# Antibody Fv edits against a Sphingomonas PqqD family protein

Target, a PqqD family protein from Sphingomonas sp.: MPLLGRPGTTREGRNRMLALSSRVVRAHEPLSTEVHGETIMMDSQLGRYVNLDGVATAIWRELAEPIDVATLCDRLQARYAGDSETIRRDVLAFAAQLIENGLVRELD

Starting Fv, numbered sequentially along each chain: VH: EVQLVESGGGLVQPGGSLRLSCAASGFSFGLNSIHWVRQSPGKGLEWVARIYVYDGNTRYADSVKGRFTISADTSKNTAYLQMNSLRAEDTAIYYCSRSTQFASYGLAYWGQGTLVTVSS VL: DIQMTQSPILLSASVGDRVTITCRASQDIGNILAWYQQRTNGSPRLLIYSASTLQSGVPSRFSGSRSGTDFTLTISSLQPEDIADYYCQQRLSGRYTFGAGTKVEIK

Predicted structure:
């Protein structure tokens, strides 16, 4: 599943199981713009747009430099109401989707 | 499992008010957006309103602006649609929906809907 | 608001037929368009987003395409369970306008 709702086996398969200790960063800088508080990016490799909501836009900004997922979750918890375990689960799933779509890469 | 359950529909006279609720579970409610979409009997879908729960930002369709208010209570994982000055053309099934997680691609999760009938 | 003109209003076809539904946006919306299916007495179901990307769990006989402001949903081989109403929705303007819908039935 590109950005949402598909756990399990993919073409790249093994990265959907990121850990909180995993370090991630933008894989490249697509052309982008913000419209009504959301980010619209053009994925030139696939010829399609990626629409990020306001929280995802905040996540994308953090990914300009390498960051571990745990630290990213802590920053989101500092800004937004929500249960810690649910935030961690959702952010891990989102980061894995961004990696699957080639927007983010995991550092070794 | 993501779940959205609407409630609060019913029969109301023109000019009256009604408050719909959307109880949410299975996702980070405070990090998401909630939409209301309605469907008149035998007619198509009409987007009504959305709220970004994470920052409280709202948008409304022109047909309801000034009469309807969308809100959210993160302590209850519940979104609301306050409908005032109701008219016969507001008669519809009202769906609560959530967009794709962190993305604005589409409305991927829907409740079963609640019927609002505005009639004399 | 951005208007979405959907056609046809009613589509009758045989099982196995290739069927095509069209939406036209009143202005450029890029590829920021979604398609939904709604079966009788059911809630809408997201089929396609970003004009051509298939939502998880949606059969591969569904596809979407874009040419300028014209968008097409195609069912390559119509099945009995595809009897439903279909809607496009633009998502660029922040007001998420739906097309008027297309009813698909088996003749």
């Amino acid at each position: 599943m590109p950005l949402l709702g598909r756990p399990g086996t993919t073409r790249e398969g093994r990265n959907r199981m990121l850990a909180l200790s995993s370090r991630v960063v933008r894989a490249h800088e697509p052309l982008s713009t913000e419209v009504h508080g959301e980010t619209i990016m053009m994925d030139s490799q696939l010829g399609r747009y990626v629409n990020l909501d306001g929280v995802a836009t905040a996540i994308w900004r953090e990914l300009a430099e390498p960051i571990d997922v745990a630290t990213l979750c802590d920053r989101l918890q500092a800004r937004y109401a929500g249960d810690s375990e649910t935030i961690r689960r959702d952010v891990l799933a989102f980061a894995a989707q961004l990696i699957e779509n080639g927007l983010v890469r995991e550092l070794d | 499992e993501v779940q959205l359950v609407e409630s609060g529909g019913g029969l109301v006279q023109p000019g009256g008010s009604l408050r719909l609720s959307c109880a949410a579970s299975g996702f980070s409610f405070g990090l998401n957006s909630i939409h209301w979409v309605r469907q008149s009997p035998g007619k198509g879908l009409e987007w009504v309103a959305r709220i970004y729960v994470y920052d409280g930002n709202t948008r409304y369709a022109d047909s309801v602006k000034g009469r309807f208010t969308i809100s959210a209570d993160t302590s209850k994982n519940t979104a609301y649609l306050q409908m005032n000055s109701l008219r016969a053309e507001d008669t519809a099934i009202y769906y609560c929906s959530r967009s794709t997680q962190f993305a604005s691609y589409g409305l991927a999760y829907w409740g079963q809907g609640t019927l609002v009938t505005v009639s004399s | 608001d951005i208007q979405m003109t959907q056609s046809p209003i009613l589509l009758s076809a045989s099982v196995g037929d290739r069927v095509t539904i069209t939406c036209r946006a009143s202005q450029d919306i890029g590829n920021i368009l979604a398609w939904y299916q709604q079966r009788t007495n059911g809630s809408p179901r997201l089929l396609i987003y970003s004009a051509s990307t298939l939502q998880s769990g949606v059969p591969s006989r569904f596809s979407g395409s874009r040419s300028g402001t014209d968008f097409t949903l195609t069912i390559s081989s119509l099945q009995p369970e595809d009897i439903a109403d279909y809607y496009c929705q633009q998502r660029l303007s922040g007001r998420y306008t739906f097309g008027a819908g297309t009813k698909v039935e088996i003749k």

All structures and outcomes here are computed predictions, not measurements of binding.

## Leucine in place of VH Arg50, phenylalanine in place of VH Gln101

The candidate with VH Leu50 and Phe101 is predicted to bind better than the starting design. VH Arg50 only grazes target His36, and leucine makes no stable contact. In CDR-H3, glutamine rests against target Asp90, whereas phenylalanine packs against Val55, Ala56, Asp90 and Phe94 and forms a backbone hydrogen bond with Asp53.

The pose shifts: VH Phe102 gives up target Asp53 and Val55 and gains Val50, Leu52 and Gln97, while VH Ser28 loses its hydrogen bond to target Thr86. Two adjacent rings now cover largely hydrophobic surface, a plausible source of the gain, although neither edit is isolated. This candidate becomes the parent.

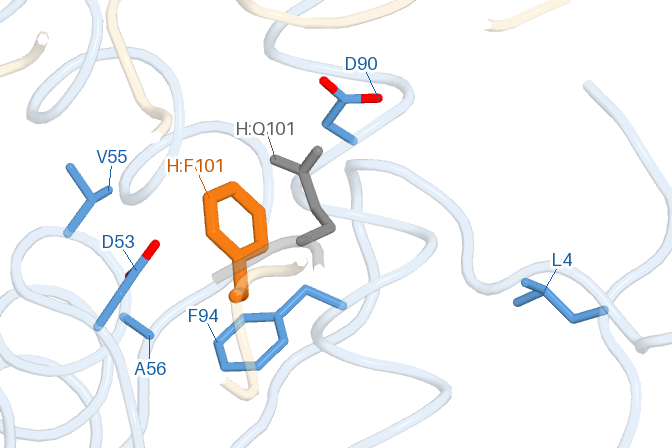
Phenylalanine in place of VH Gln101 near target Asp53, Val55, Ala56, Asp90 and Phe94, with the old side chain gray, the new one orange and target residues blue. In every panel, a dashed line is a polar contact in that particular model; the text counts only contacts that most of the models share.

## Isoleucine in place of VH Leu31, valine in place of VL Ile32

With VH Ile31 and VL Val32, predicted binding is reduced. The CDR-H1 residue still packs against target Val55, Tyr80 and Ile87, and the CDR-L1 residue against target Tyr49. These unchanged contacts do not explain the loss or assign it to either edit. The parent stays.

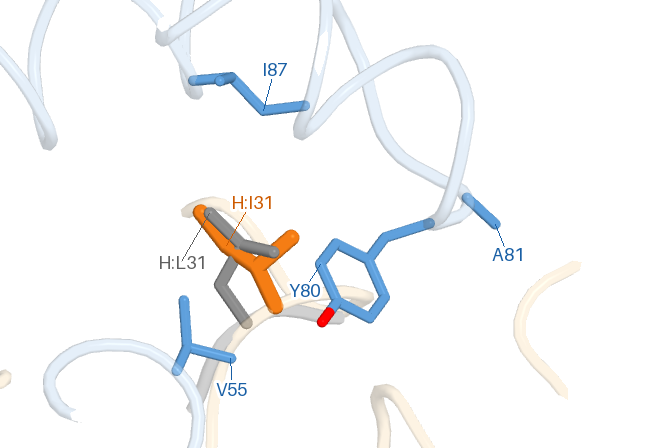
Isoleucine in place of VH Leu31, with target Val55, Tyr80, Ala81 and Ile87.

## Leucine in place of VH Ala103

Leucine at VH 103 in CDR-H3 is superior by the score. Alanine contacts only target Asn51, by packing and a backbone hydrogen bond. Leucine keeps both and extends to target Glu38, Leu52 and Asp53, although VH Ser104 stops packing against Asn51. The longer side chain probably covers surface that a methyl group cannot reach. The edit is carried forward.

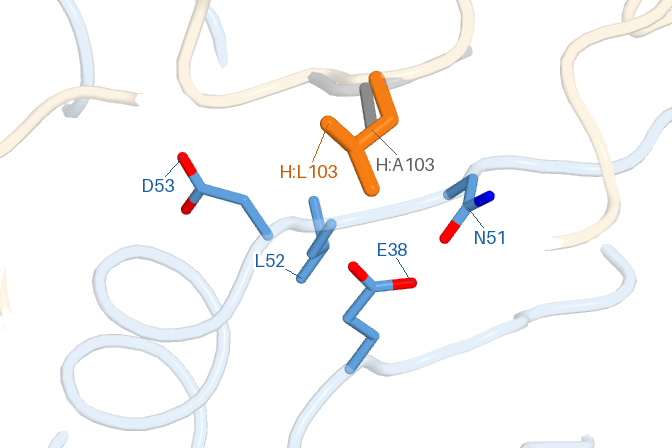
Leucine in place of VH Ala103, with target Glu38, Asn51, Leu52 and Asp53.

## Histidine in place of VH Phe102

The VH His102 candidate is much less likely to bind, by the model. Phenylalanine lies against target Val50, Leu52, Phe94, Gln97 and Leu98, a mostly nonpolar patch between strand and helix. Histidine retains only Gln97, adding a hydrogen bond to it. VH Leu103 moves from target Glu38 to Val50, Leu98 and Asn101, and VH Phe101 loses its backbone bond with target Asp53. A smaller, polar ring appears unsuited to this patch, and phenylalanine is retained.

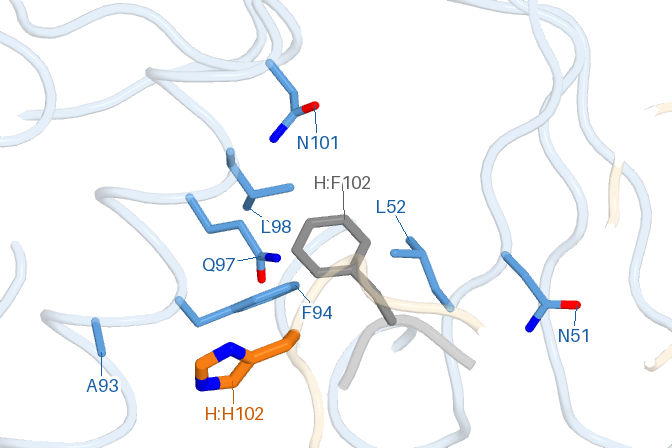
Histidine in place of VH Phe102, with target Leu52, Phe94, Gln97 and Leu98.

## Tyrosine in place of VH Phe101

Tyrosine at VH 101 is predicted to bind worse. The ring still meets target Asp90 and Phe94, but contact with Val55 and Ala56 disappears, along with the backbone bond to Asp53. The added hydroxyl may be hard to accommodate between the target's helices, displacing the ring. The parent is unchanged.

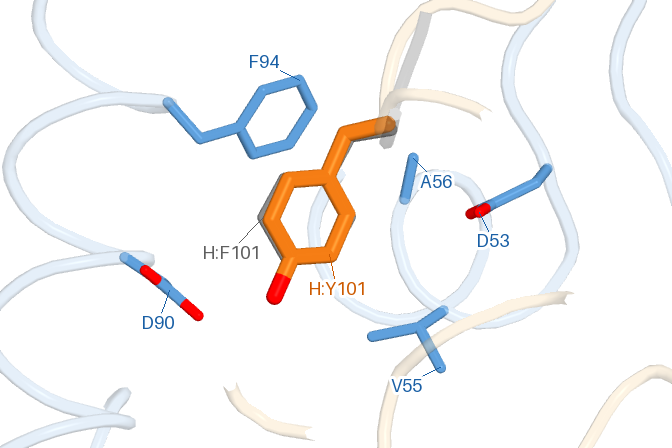
Tyrosine in place of VH Phe101, with target Asp53, Val55, Ala56, Asp90 and Phe94.

## Lysine in place of VH Phe102

Predicted binding is sharply reduced with VH Lys102. Where phenylalanine packs broadly, lysine only brushes target Asn51, Phe94 and Gln97. The pose shifts, bringing VH Arg59 to target His36 and VH Leu103 to target Gln97, but the backbone bonds from VH Ser28 to target Asp90 and from VH Phe101 to target Asp53 break. As with histidine, the likely cause is a polar group on hydrophobic surface. The edit is dropped.

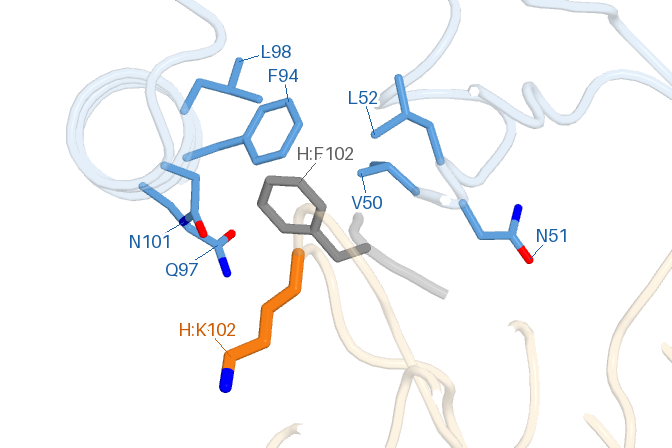
Lysine in place of VH Phe102, with target Val50, Leu52, Phe94, Gln97 and Leu98.

## Lysine in place of VH Thr100

Lysine at VH 100 is inferior by the score. Threonine makes marginal contact with target Asp53, and lysine forms no lasting contact, despite that nearby negative charge. In the shifted pose, VH Ser104 gains a backbone bond with target Asn51, but VH Phe101 loses target Ala56, Asp90 and the Asp53 bond. Threonine may help position CDR-H3, and it stays.

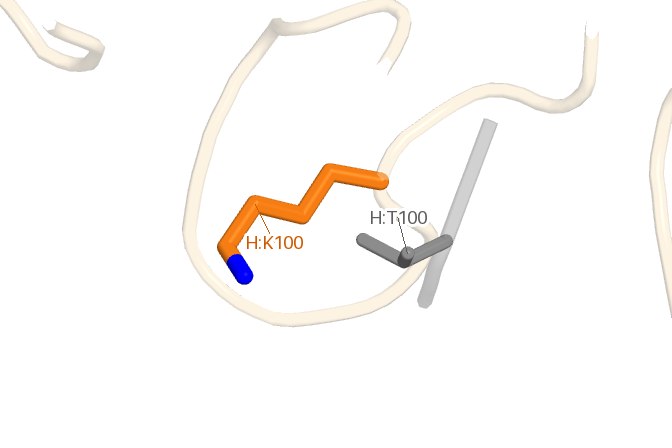
Lysine in place of VH Thr100, with no target residue close enough to be drawn.

## Phenylalanine in place of VL Ile32

With VL Phe32, the Fv is more likely to bind, by the model. Isoleucine reaches only target Tyr49, while phenylalanine spans Tyr49, Val50 and Asn51. VL Thr53 also gains a hydrogen bond to target Arg48. A broad, nonpolar ring seems to cover this strand better than a branched side chain. This candidate is the new parent.

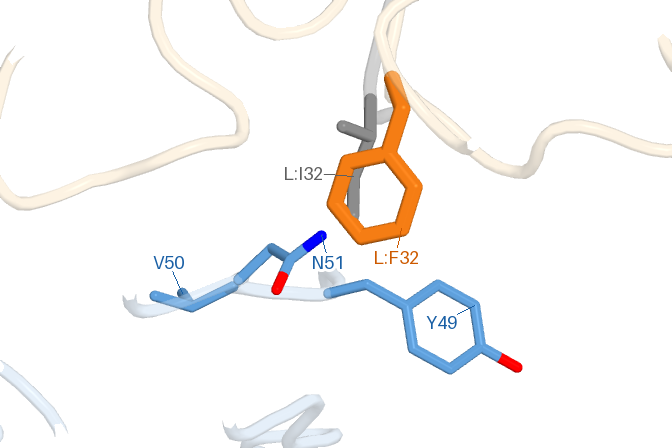
Phenylalanine in place of VL Ile32, with target Tyr49, Val50 and Asn51.

## Leucine in place of VL Gly30

Leucine at VL 30 in CDR-L1 improves predicted binding. Glycine, lacking a side chain, scarcely reaches target Tyr49, whereas leucine packs against it. Burying more of that aromatic residue probably accounts for the gain. The edit joins the parent.

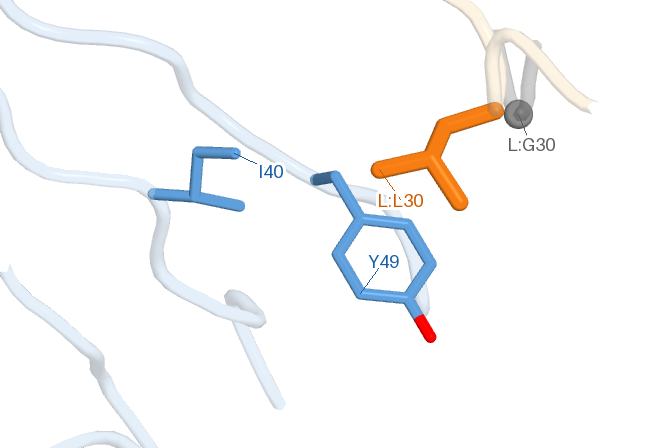
Leucine in place of VL Gly30, with target Ile40 and Tyr49.

## Phenylalanine in place of VH Tyr105

The candidate carrying VH Phe105 is predicted to bind worse. Tyrosine, in CDR-H3, hydrogen-bonds to target Asn101, while phenylalanine lacks the hydroxyl and only skims target Gln97. A wholly nonpolar ring may be a poor match for these amides, though the lost bond need not itself be the cause. Tyrosine is kept.

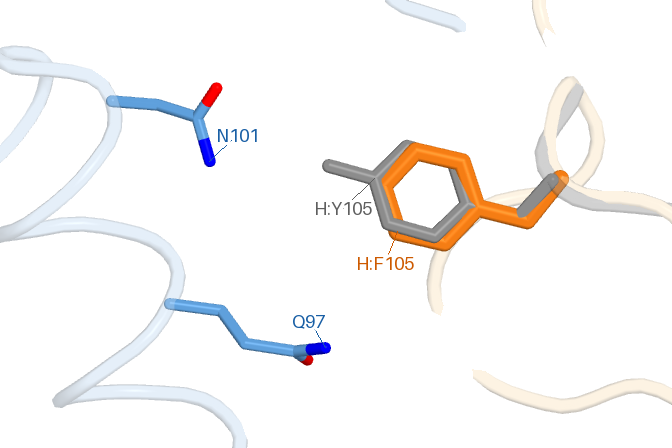
Phenylalanine in place of VH Tyr105, with target Gln97 and Asn101.

## Tyrosine in place of VL Phe32, asparagine in place of VL Ser93

Together, VL Tyr32 and Asn93 are inferior by the score. In this parent, phenylalanine packs against target Ile40, Tyr49, Val50 and Asn51, and tyrosine loses the two aliphatic partners, Ile40 and Val50. Neither residue at VL 93 in CDR-L3 holds a contact. VH Ser104 gains a hydrogen bond to target Asn51, and VH Phe101 loses one to target Asp53. Reduced nonpolar packing is a plausible cause, but the edits are not separated. Neither is adopted.

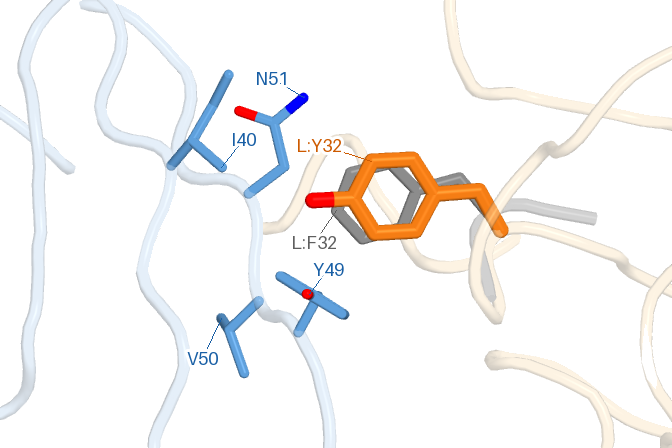
Tyrosine in place of VL Phe32, with target Ile40, Tyr49, Val50 and Asn51.

## Asparagine in place of VL Thr53

Predicted binding is essentially unchanged with VL Asn53 in CDR-L2. Threonine's hydrogen bond to target Arg48 gives way to a glancing contact, suggesting that this bond contributes little. The parent stands.

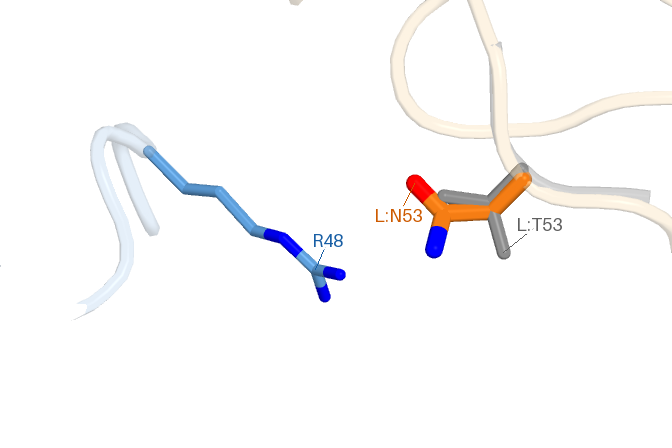
Asparagine in place of VL Thr53, with target Arg48.

## Histidine in place of VH Tyr105

Histidine at VH 105 is about level with the parent by the score. The bond to target Asn101 is lost and histidine makes no persistent contact, but VH Ser104 gains packing and hydrogen bonds with target Asn51. The Asn101 bond thus appears dispensable, either because these contacts compensate or because a polar ring is sufficient. The parent keeps tyrosine.

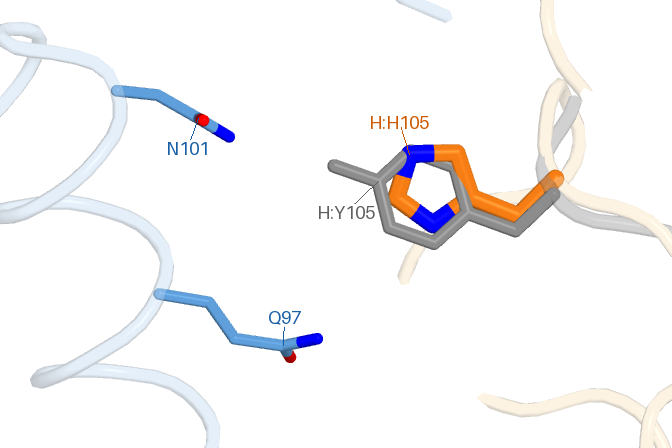
Histidine in place of VH Tyr105, with target Gln97 and Asn101.

## Glutamine in place of VH Asn32

The VH Gln32 candidate is about as likely to bind as the parent, by the model. Asparagine, in CDR-H1, has no stable partner, while the longer glutamine hydrogen-bonds to target Asp90. VH Phe101 meanwhile loses a backbone bond to target Asp53, and the two changes may cancel. The edit is not kept.

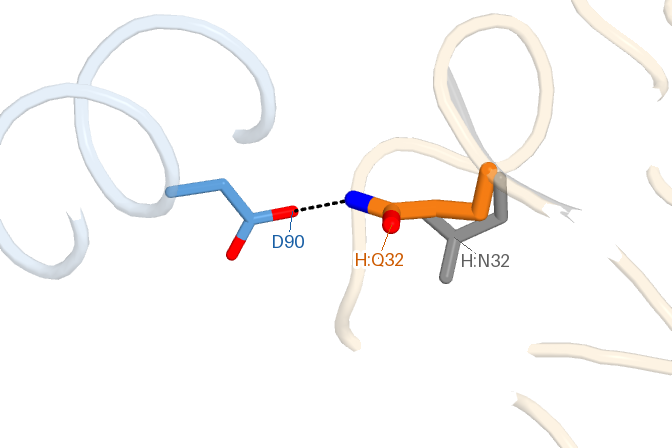
Glutamine in place of VH Asn32, with target Asp90.

## Histidine in place of VL Gln55

Histidine at VL 55 in CDR-L2 leaves predicted binding much the same. Neither residue engages the target consistently in this pose, which probably explains the indifference. Glutamine remains.

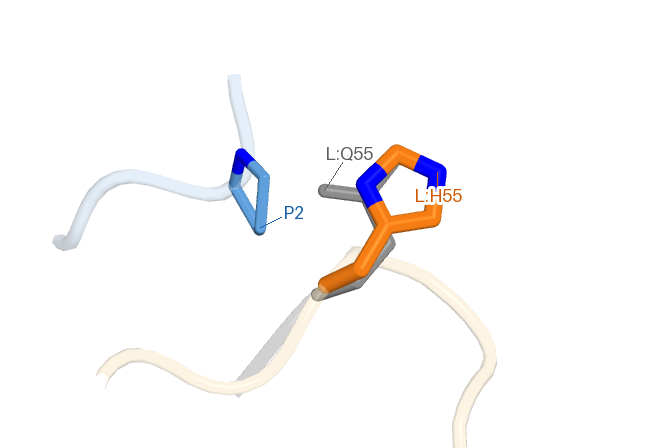
Histidine in place of VL Gln55, with target Pro2.

## Leucine in place of VH Ser28, tyrosine in place of VH Phe101

With VH Leu28 and Tyr101, the Fv is predicted to bind far worse. Serine, in CDR-H1, packs against target Thr86, Ile87 and Asp90 and hydrogen-bonds to Asp90 through side chain and backbone. Leucine keeps only Thr86. Tyrosine keeps only target Asp90, losing Ala56, Ile59, Phe94 and the bonds to Asp53.

The pose shifts, separating VH Gly26, Leu31 and Tyr54 from target Arg89, Ile87 and Asp53, respectively. Tyrosine alone causes a smaller predicted loss in an earlier parent, so leucine probably adds to the damage, though it is not isolated. Both edits are discarded.

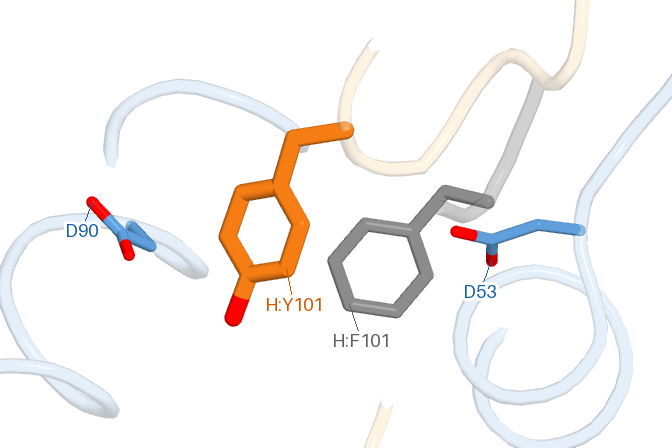
Tyrosine in place of VH Phe101, with target Asp53 and Asp90 and the old binder laid onto the new pose.

## Final design

The best design carries VH Leu50, Phe101 and Leu103 with VL Leu30 and Phe32. It is predicted to bind far better than the starting Fv, and its interface is modelled with confidence.

Final sequence: VH: EVQLVESGGGLVQPGGSLRLSCAASGFSFGLNSIHWVRQSPGKGLEWVALIYVYDGNTRYADSVKGRFTISADTSKNTAYLQMNSLRAEDTAIYYCSRSTFFLSYGLAYWGQGTLVTVSS VL: DIQMTQSPILLSASVGDRVTITCRASQDILNFLAWYQQRTNGSPRLLIYSASTLQSGVPSRFSGSRSGTDFTLTISSLQPEDIADYYCQQRLSGRYTFGAGTKVEIK

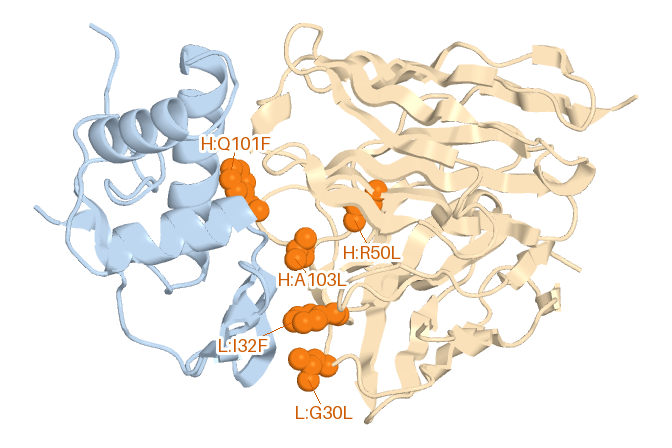
The final complex, with the target pale blue, the binder pale orange and side chains that differ from the start as orange spheres.

## What the predictions favor

The predictions favor a hydrophobic CDR-H3 core: phenylalanine at VH 101 against target Ala56, Ile59 and Phe94, phenylalanine at VH 102 against target Val50, Leu52, Phe94 and Leu98, and leucine at VH 103 along target Asn51 to Asp53. Backbone hydrogen bonds to target Asn51 and Asp53 accompany this packing.

On one flank, nonpolar bulk at VL 30 and 32 is favored, with leucine and phenylalanine covering the target surface around Tyr49. On the other, the best model keeps a small, polar serine at VH 28 beside target Asp90, with VH Leu31 and Tyr54 against target Val55 and Tyr80. A polar ring is preferred at VH 105, while the polar swaps at VH 32, VL 53 and VL 55 make little difference.

The predictions most strongly disfavor polar or charged residues at VH 102, and leucine at VH 28 combined with tyrosine at VH 101. They also argue against that tyrosine alone, lysine at VH 100 and phenylalanine at VH 105. Valine and tyrosine at VL 32 are suspect, although each appears only alongside another edit.